User: The target is a leucine-rich repeat protein from Streptomyces, possibly a single domain of it.

Target sequence: MLRRVAARFPGLPAELAATLAQDDDEEVRILLACHHPLAPPQLLLDVFVTRPAHRPHLLTLPAFPRTGWAHLVGHPDTDVRALAAADPTLAEAPVEDPDESVCRAAAANPSLTPEALDALLADSRTAEGAAANPSLPVPRMHALLDRCLNDSAT

Starting 63-residue minibinder: MSEEEEKKEDREELEKKEKALEKKIEELEKKSKGSGKFGLDKREIKLMKIFLKRIKKLRKLLA

Structure prediction before any mutation:
């Protein structure tokens, strides 16, 4: 009981938060991950990987890490692979992953070049990811928008 | 050719495309509901919605 209340406190000192991140009670660890702004990144990763039901909430957290996942690109769980696929430190984004959510996430990887994005926009499996990619240059986005808006005119 | 004038032109262009894209999405969704004979490109509608979200974000950045 008391440890669960402490795990929710945003002002908890970092040393005590680190202790609670290794608590034997899984609920204490989950509460810390979900509520403490300085929850260790390794704890957030562990809860994401081991507790699928908490994934939607974890992804809403400002502190949830978006790098440090590249080593999980081969993970059997598709949600875990998709998170790793978008990691900008990944050497090669897995745009040909058999899972559509993974290859869509790979196509949104900010490290992809504009030339690579052109090819991915032409492929139905990766087009949504490539269109959402922050590295898609503004002039290219204008050209794509013009094509979309003029489609019915032909 | 000031940077501020270039930003204003980009913002206005994106705003025009935003409004046009909203209309096109609405037309395609109506067409989807009104006709079972023509195949729908649901991928195209999804893509347009992604672009709409992006141009709204970009326009706010340029404001």
């Amino acid at each position: 009981m008391l440890r669960r209340v402490a795990a929710r406190f945003p002002g908890l000192p970092a040393e005590l938060a680190a202790t609670l991140a290794q608590d034997d009670d899984e609920e204490v660890r989950i509460l810390l991950a979900c509520h403490h702004p300085l929850a260790p990144p390794q704890l957030l990763l562990d809860v994401f990987v081991t507790r699928p039901a908490h994934r939607p909430h974890l992804l809403t957290l400002p502190a949830f890490p978006r790098t440090g996942w590249a080593h999980l690109v081969g993970h059997p769980d598709t949600d875990v692979r998709a998170l790793a696929a978008a990691d900008p430190t990944l050497a090669e984004a897995p745009v040909e992953d058999p899972d559509e959510s993974v290859c869509r996430a790979a196509a949104a990887n900010p490290s992809l070049t504009p030339e690579a994005l052109d090819a991915l926009l032409a492929d139905s499996r990766t087009a949504e990811g490539a269109a959402a990619n922050p590295s898609l240059p503004v002039p290219r986005m204008h050209a794509l928008l013009d094509r979309c808006l003029n489609d019915s005119a032909t | 050719m000031s940077e501020e004038e270039e930003k204003k032109e980009d913002r206005e262009e994106l705003e025009k495309k935003e409004k046009a894209l909203e209309k096109k999405i609405e037309e395609l969704e109506k067409k989807s509901k009104g006709s079972g004979k023509f195949g729908l490109d649901k991928r195209e509608i999804k893509l347009m919605k992604i672009f709409l979200k992006r141009i709204k974000k970009l326009r706010k950045l340029l404001a």

Where is the site?

Model: It lies near the target's C-terminus, where two binder helices meet a hydrophobic patch including Ala131, Met141, Leu145 and Leu149, bordered by acidic Glu128, Asp146 and Asp151. Residues numbered above 100 are the target's; the others named here are the binder's. All structures and binding effects are computed, not measured.

User: Does lysine 17 to alanine, with lysine 31 to arginine, leave binding intact?

Model: No, it impairs predicted binding. Lys17 forms a salt bridge with Asp146, hydrogen-bonds to His142 and lies against Leu145 and Leu149, while Lys31 has no steady partner. Losing Lys17 is the likelier cause, but the mutant cannot be placed reliably. The starting design remains the parent, meaning the best so far.

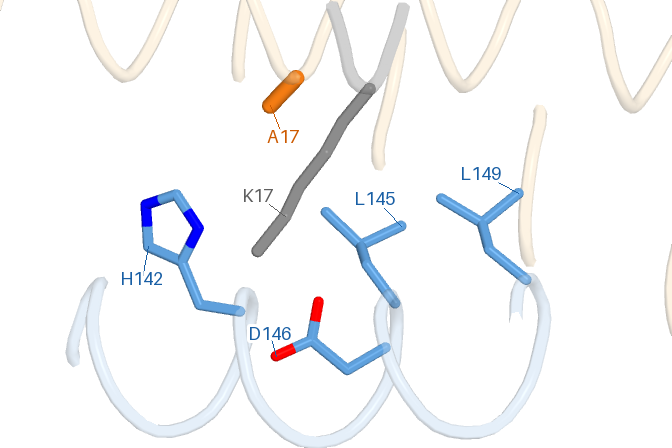
Lysine 17 to alanine near His142 and Asp146, with the old side chain gray, the new one orange and target residues blue. Each close-up shows one of several predicted models, with close polar atoms joined by dashes; the discussion ignores those that don't recur across predictions.

User: Does alanine 20 to arginine undermine what the parent does well?

Model: No, it is predicted to build on it, and becomes the parent. Arg20 only grazes Leu149, which alanine rested against, so local contacts don't explain the gain. Elsewhere, Lys46 gains a salt bridge with Glu128, and Glu44 no longer sits near the like-charged Asp151.

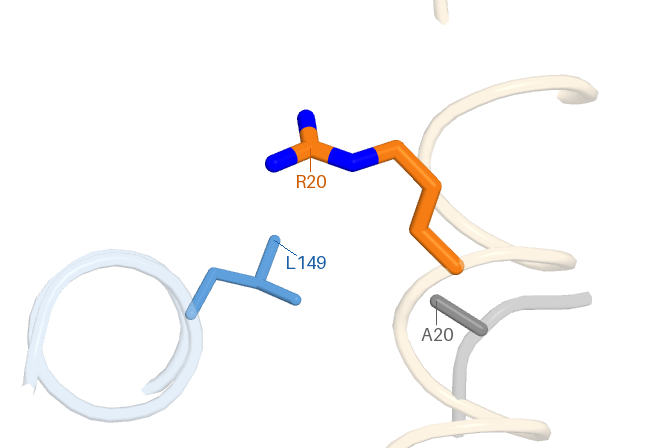
Alanine 20 to arginine beside Leu149.

User: What's the likely effect of lysine 46 to glutamate with isoleucine 50 to valine?

Model: A loss in binding is expected. Val50 keeps isoleucine's partners, but position 46 loses its salt bridge. Putting an acid near Glu128 is probably the costlier substitution.

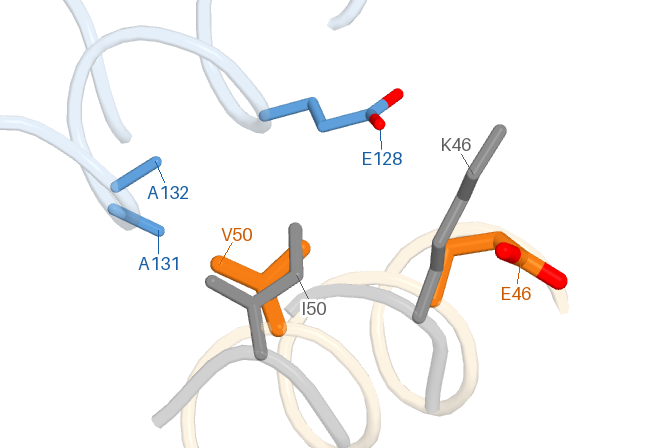
Lysine 46 to glutamate and isoleucine 50 to valine near Glu128, Ala131 and Ala132.

User: Does methionine 48 to phenylalanine, with arginine 54 to tyrosine, leave binding intact?

Model: No, predicted binding is severely impaired. Met48 contacts Leu145 and Cys148, and Arg54 hydrogen-bonds to the backbone of Ala131 and Asn133. Rigid rings may fit poorly where flexible chains sat, though the mutant's placement is uncertain.

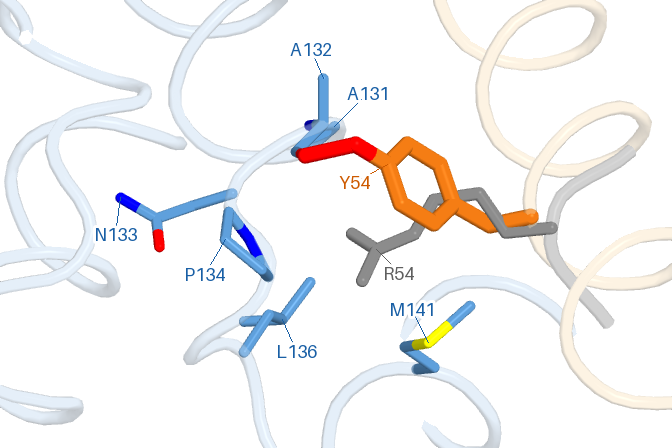
Arginine 54 to tyrosine near Ala131, Asn133 and Met141.

User: Does leucine 21 to serine, with leucine 28 to asparagine, undermine the parent?

Model: No, it keeps pace in the predictions, without replacing it. Ser21 gives up most of leucine's packing against Leu145 and Leu149, and Asn28 loses a faint contact with Cys148. New contacts, Lys24 with Asn150 and Ile25 with Leu149, may compensate.

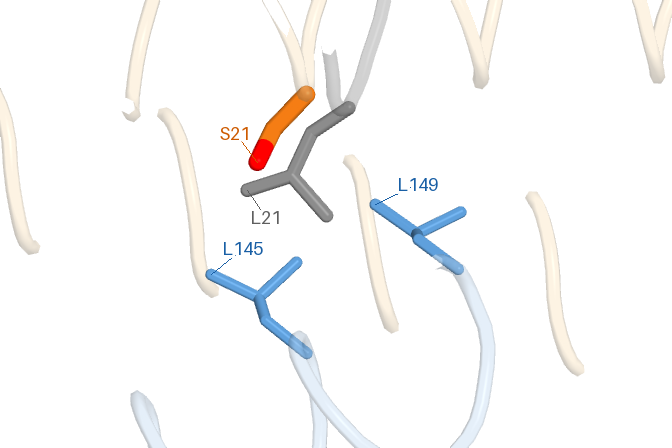
Leucine 21 to serine beside Leu145 and Leu149.

User: What's the likely effect of glutamate 44 to arginine?

Model: Predicted binding weakens. Glu44 has no steady partner here, whereas Arg44 reaches Asp151 and hydrogen-bonds to the Cys148 backbone. Met48, Phe51 and Arg54 each lose some packing while other contacts form, leaving no clear explanation.

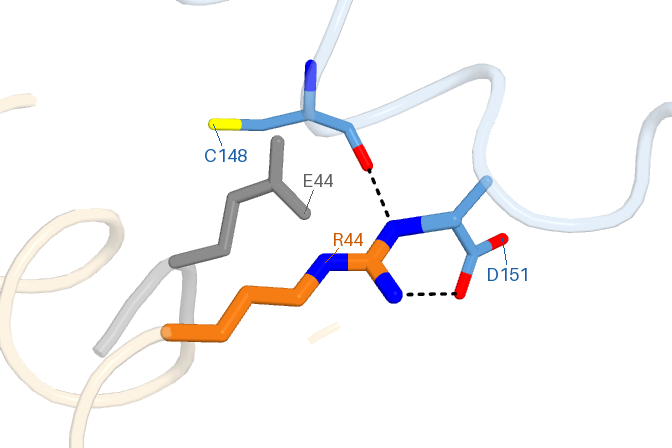
Glutamate 44 to arginine near Cys148 and Asp151.

User: Does leucine 47 to phenylalanine leave binding intact?

Model: No, modelled binding falls sharply. Leu47 rests against Ala127 and Glu128, and the mutant finds no dependable position on the target. The larger ring may not be accommodated in this parent.

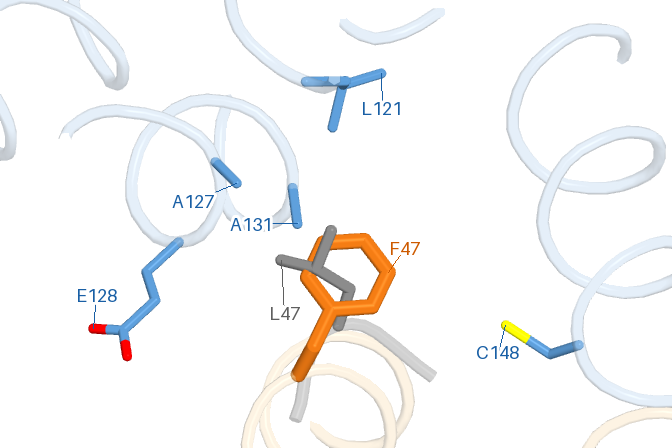
Leucine 47 to phenylalanine near Ala127, Glu128 and Ala131.

User: Does isoleucine 55 to arginine undermine the parent?

Model: Yes, badly, by prediction. Ile55 touches His142 beside the hydrophobic patch. The mutant's arrangement is uncertain, but burying a long, charged side chain there would plausibly be costly.

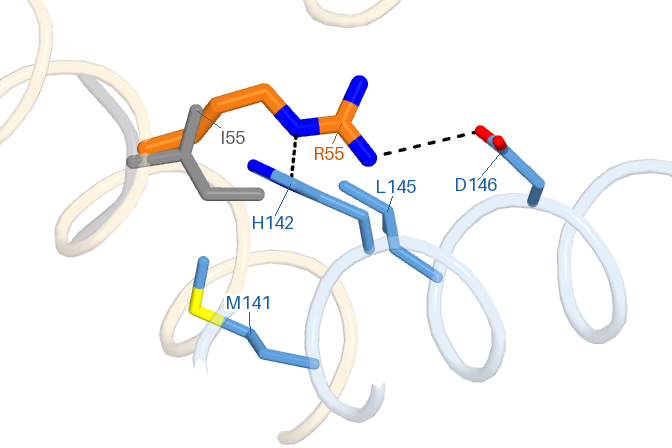
Isoleucine 55 to arginine near Met141, His142 and Leu145.

User: What's the likely effect of lysine 24 to glutamate with lysine 31 to alanine?

Model: A loss is predicted. Lys24 lies against Leu149, and Lys31 brushes Thr154. With no trustworthy mutant structure, one guess is that a more negative helix suits this acidic region poorly.

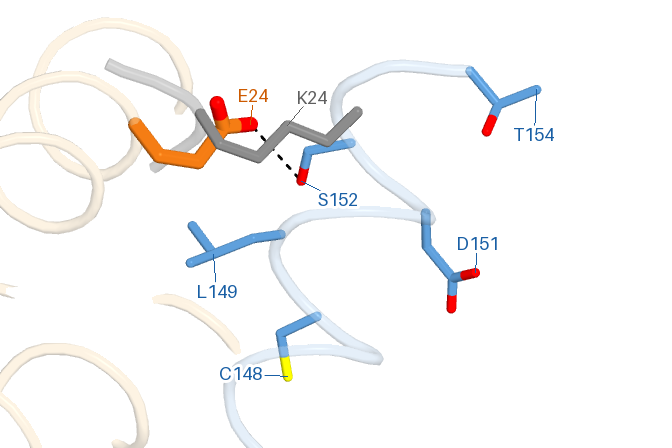
Lysine 24 to glutamate near Leu149 and Asp151.

User: Does arginine 20 to proline, with leucine 47 to glutamine, leave binding intact?

Model: No, it is expected to impair binding greatly, and no reliable complex emerges. Proline could distort the first helix near Leu149, while glutamine puts a polar group where leucine met Ala127 and Glu128. Either could be responsible.

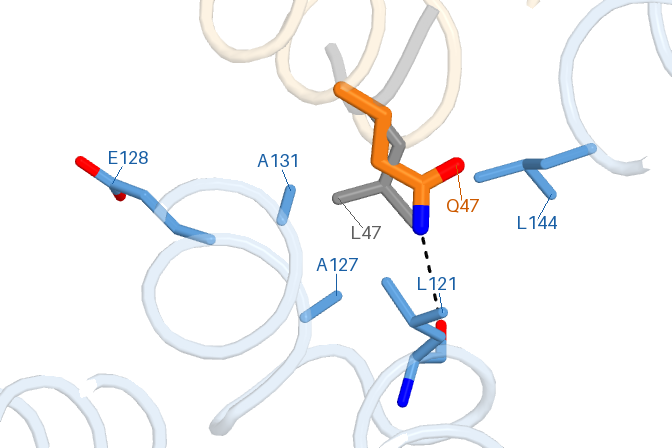
Leucine 47 to glutamine near Ala127 and Glu128.

User: Does arginine 20 to methionine, with leucine 21 to glutamine, undermine the parent?

Model: No, computed binding keeps pace, and the parent stays. Met20 loses arginine's light touch on Leu149. Gln21 preserves packing against Leu145 and Leu149 and adds a hydrogen bond to Asp146, suggesting that this position tolerates polarity.

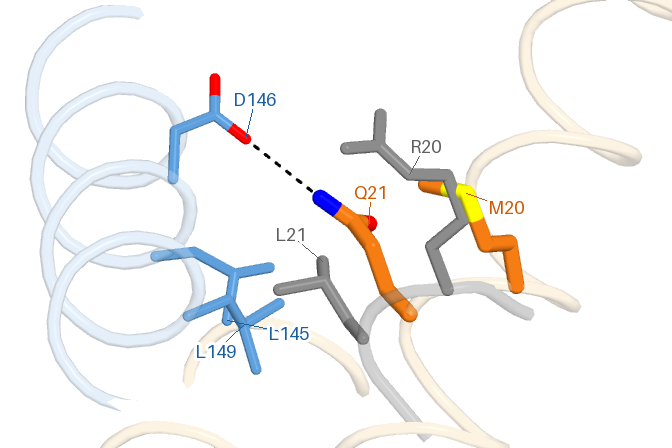
Arginine 20 to methionine and leucine 21 to glutamine near Leu145, Asp146 and Leu149.

User: What's the likely effect of lysine 46 to arginine with arginine 54 to asparagine?

Model: A gain is expected, and both substitutions join the parent. Arg46 keeps the Glu128 salt bridge. The shorter Asn54 keeps the backbone hydrogen bonds to Ala131 and Asn133, and nestles against Ala131 instead of Met141. On the first helix, Asp10 and Glu13 now reach His142, and Leu14 reaches Met141. The binder may seat more closely, though neither substitution can be credited alone.

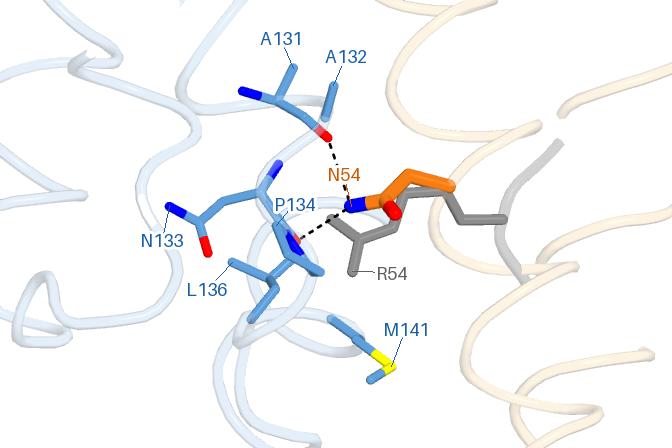
Arginine 54 to asparagine near Ala131, Asn133 and Met141.

User: Does leucine 58 to methionine leave binding intact?

Model: No, it impairs predicted binding. Both side chains lie against Pro134 and Met141, so the contacts don't explain the loss.

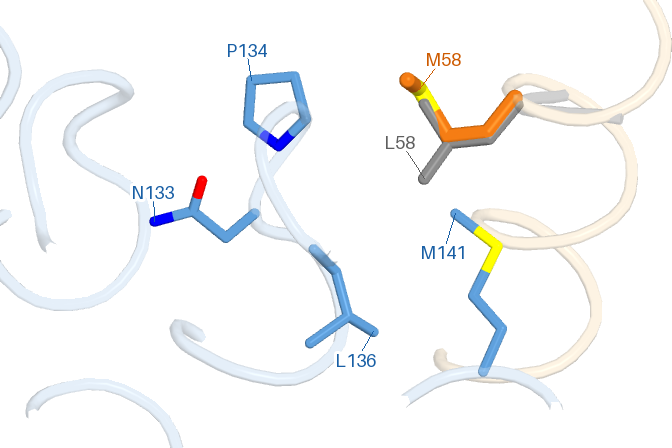
Leucine 58 to methionine beside Pro134 and Met141.

User: Does leucine 47 to phenylalanine, with isoleucine 55 to valine, undermine the parent?

Model: No, it improves modelled binding and becomes the parent. Phe47 keeps Ala127 and Glu128 and extends to Ala131 and Leu144, while Val55 keeps Met141 but releases Leu145. Since the same phenylalanine fared badly earlier, its value seems to depend on the smaller Val55, the inherited Arg46 and Asn54, or some combination.

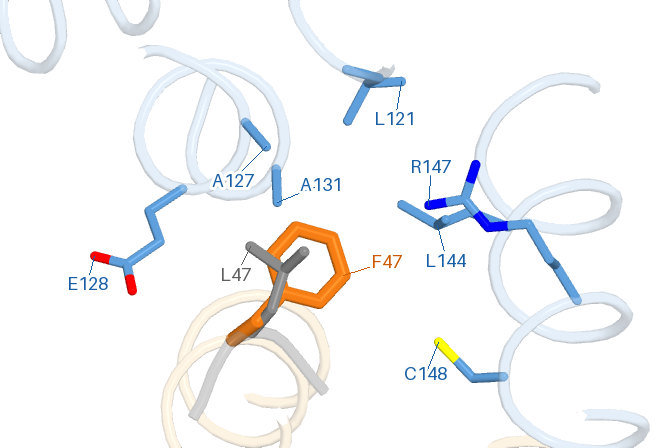
Leucine 47 to phenylalanine near Ala127, Ala131 and Leu144.

User: What's the likely effect of glutamate 44 to arginine with leucine 58 to alanine?

Model: No real change is predicted, so neither is kept. Arg44 turns a like-charge encounter with Asp151 into a salt bridge, while Ala58 keeps Met141 but loses Pro134. The effects may cancel.

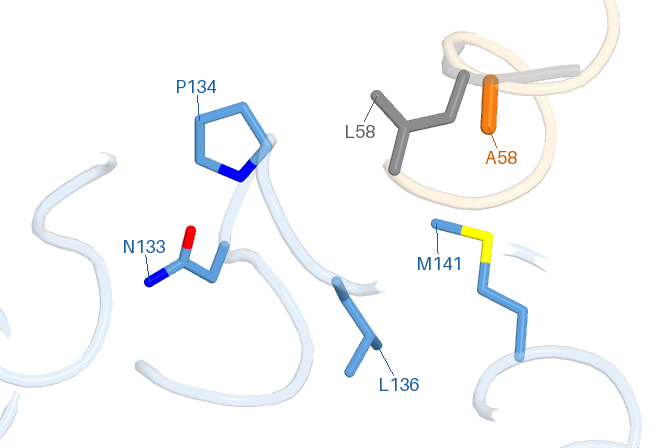
Leucine 58 to alanine beside Pro134 and Met141.

User: Does arginine 20 to lysine, with phenylalanine 51 to tyrosine, leave binding intact?

Model: No, predicted binding drops steeply. Lys20 still meets Leu149, but Tyr51 loses Leu136, Met141 and Leu145, instead touching Cys148 and hydrogen-bonding to Arg147. The hydroxyl's need for a polar partner probably draws the ring from its hydrophobic seat.

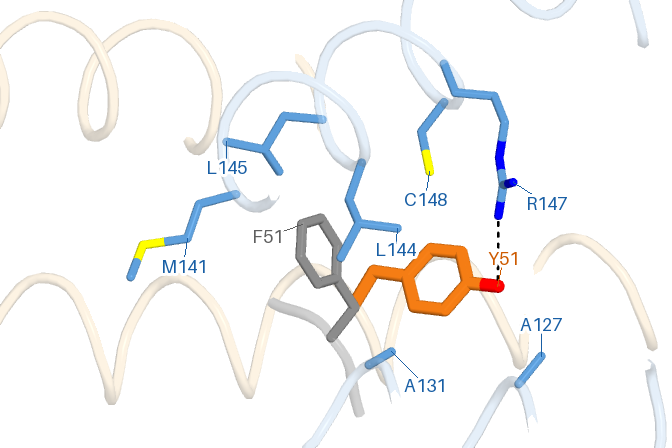
Phenylalanine 51 to tyrosine near Met141, Leu145 and Arg147.

User: Does glutamate 26 to lysine, with glutamate 44 to arginine, undermine the parent?

Model: No, it is expected to keep pace, and the parent stays. Position 26 has no steady target contact either way. Arg44 removes the like charge near Asp151 but only skims Ala153, suggesting that this repulsion costs little.

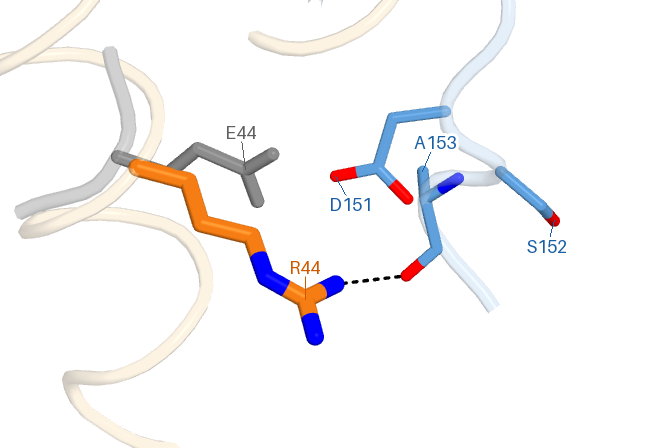
Glutamate 44 to arginine near Asp151 and Ala153.

User: What's the likely effect of arginine 43 to lysine with valine 55 to threonine?

Model: Computed binding shows no real change, and neither is carried forward. Position 43 only brushes the target around Glu128. Threonine, shaped much like valine, keeps the Met141 contact.

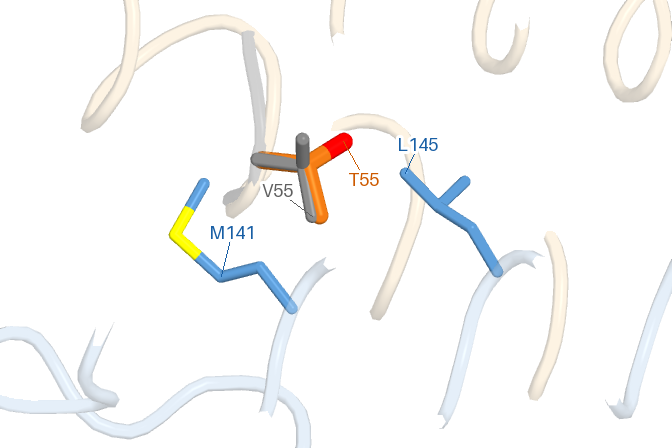
Valine 55 to threonine near Met141 and Leu145.

User: Which design comes out best?

Model: The one carrying Arg20, Arg46, Phe47, Asn54 and Val55. It is predicted to bind far better than the start, with a confidently modelled interface.

Final sequence: MSEEEEKKEDREELEKKEKRLEKKIEELEKKSKGSGKFGLDKREIRFMKIFLKNVKKLRKLLA

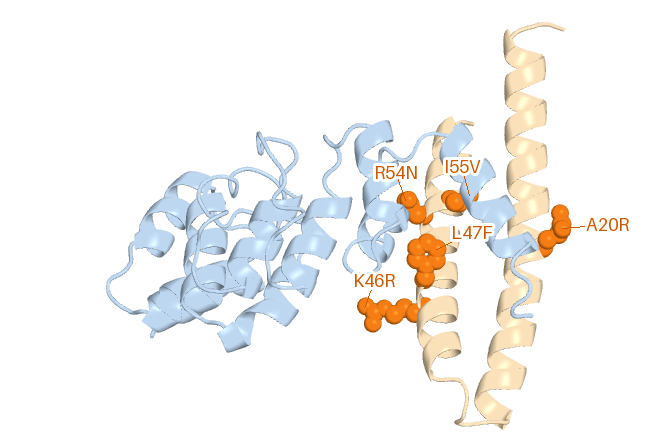
The final complex, with the target pale blue, the binder pale orange and the substituted side chains as orange spheres.

User: What does this target want from a binder?

Model: The predictions favor a hydrophobic center with polar anchors around it. Phe51 covers the patch around Met141 and Leu145, joined by Phe47 when Arg46, Asn54 and Val55 accompany it. Lys17 pairs with Asp146, a positive residue at 46 pairs with Glu128, and Asn54 hydrogen-bonds to the target's backbone. Position 55 suits a compact, branched side chain, 58 favors leucine over methionine, and 20 favors arginine over alanine. Position 21 appears tolerant.

The predictions disfavor arginine at 55 and, judging from paired substitutions, tyrosine at 51, acids at 24 or 46, proline within the helix and removal of Lys17. An extra polar contact is not enough by itself: no mutant carrying Arg44 improves predicted binding, even when it forms a salt bridge.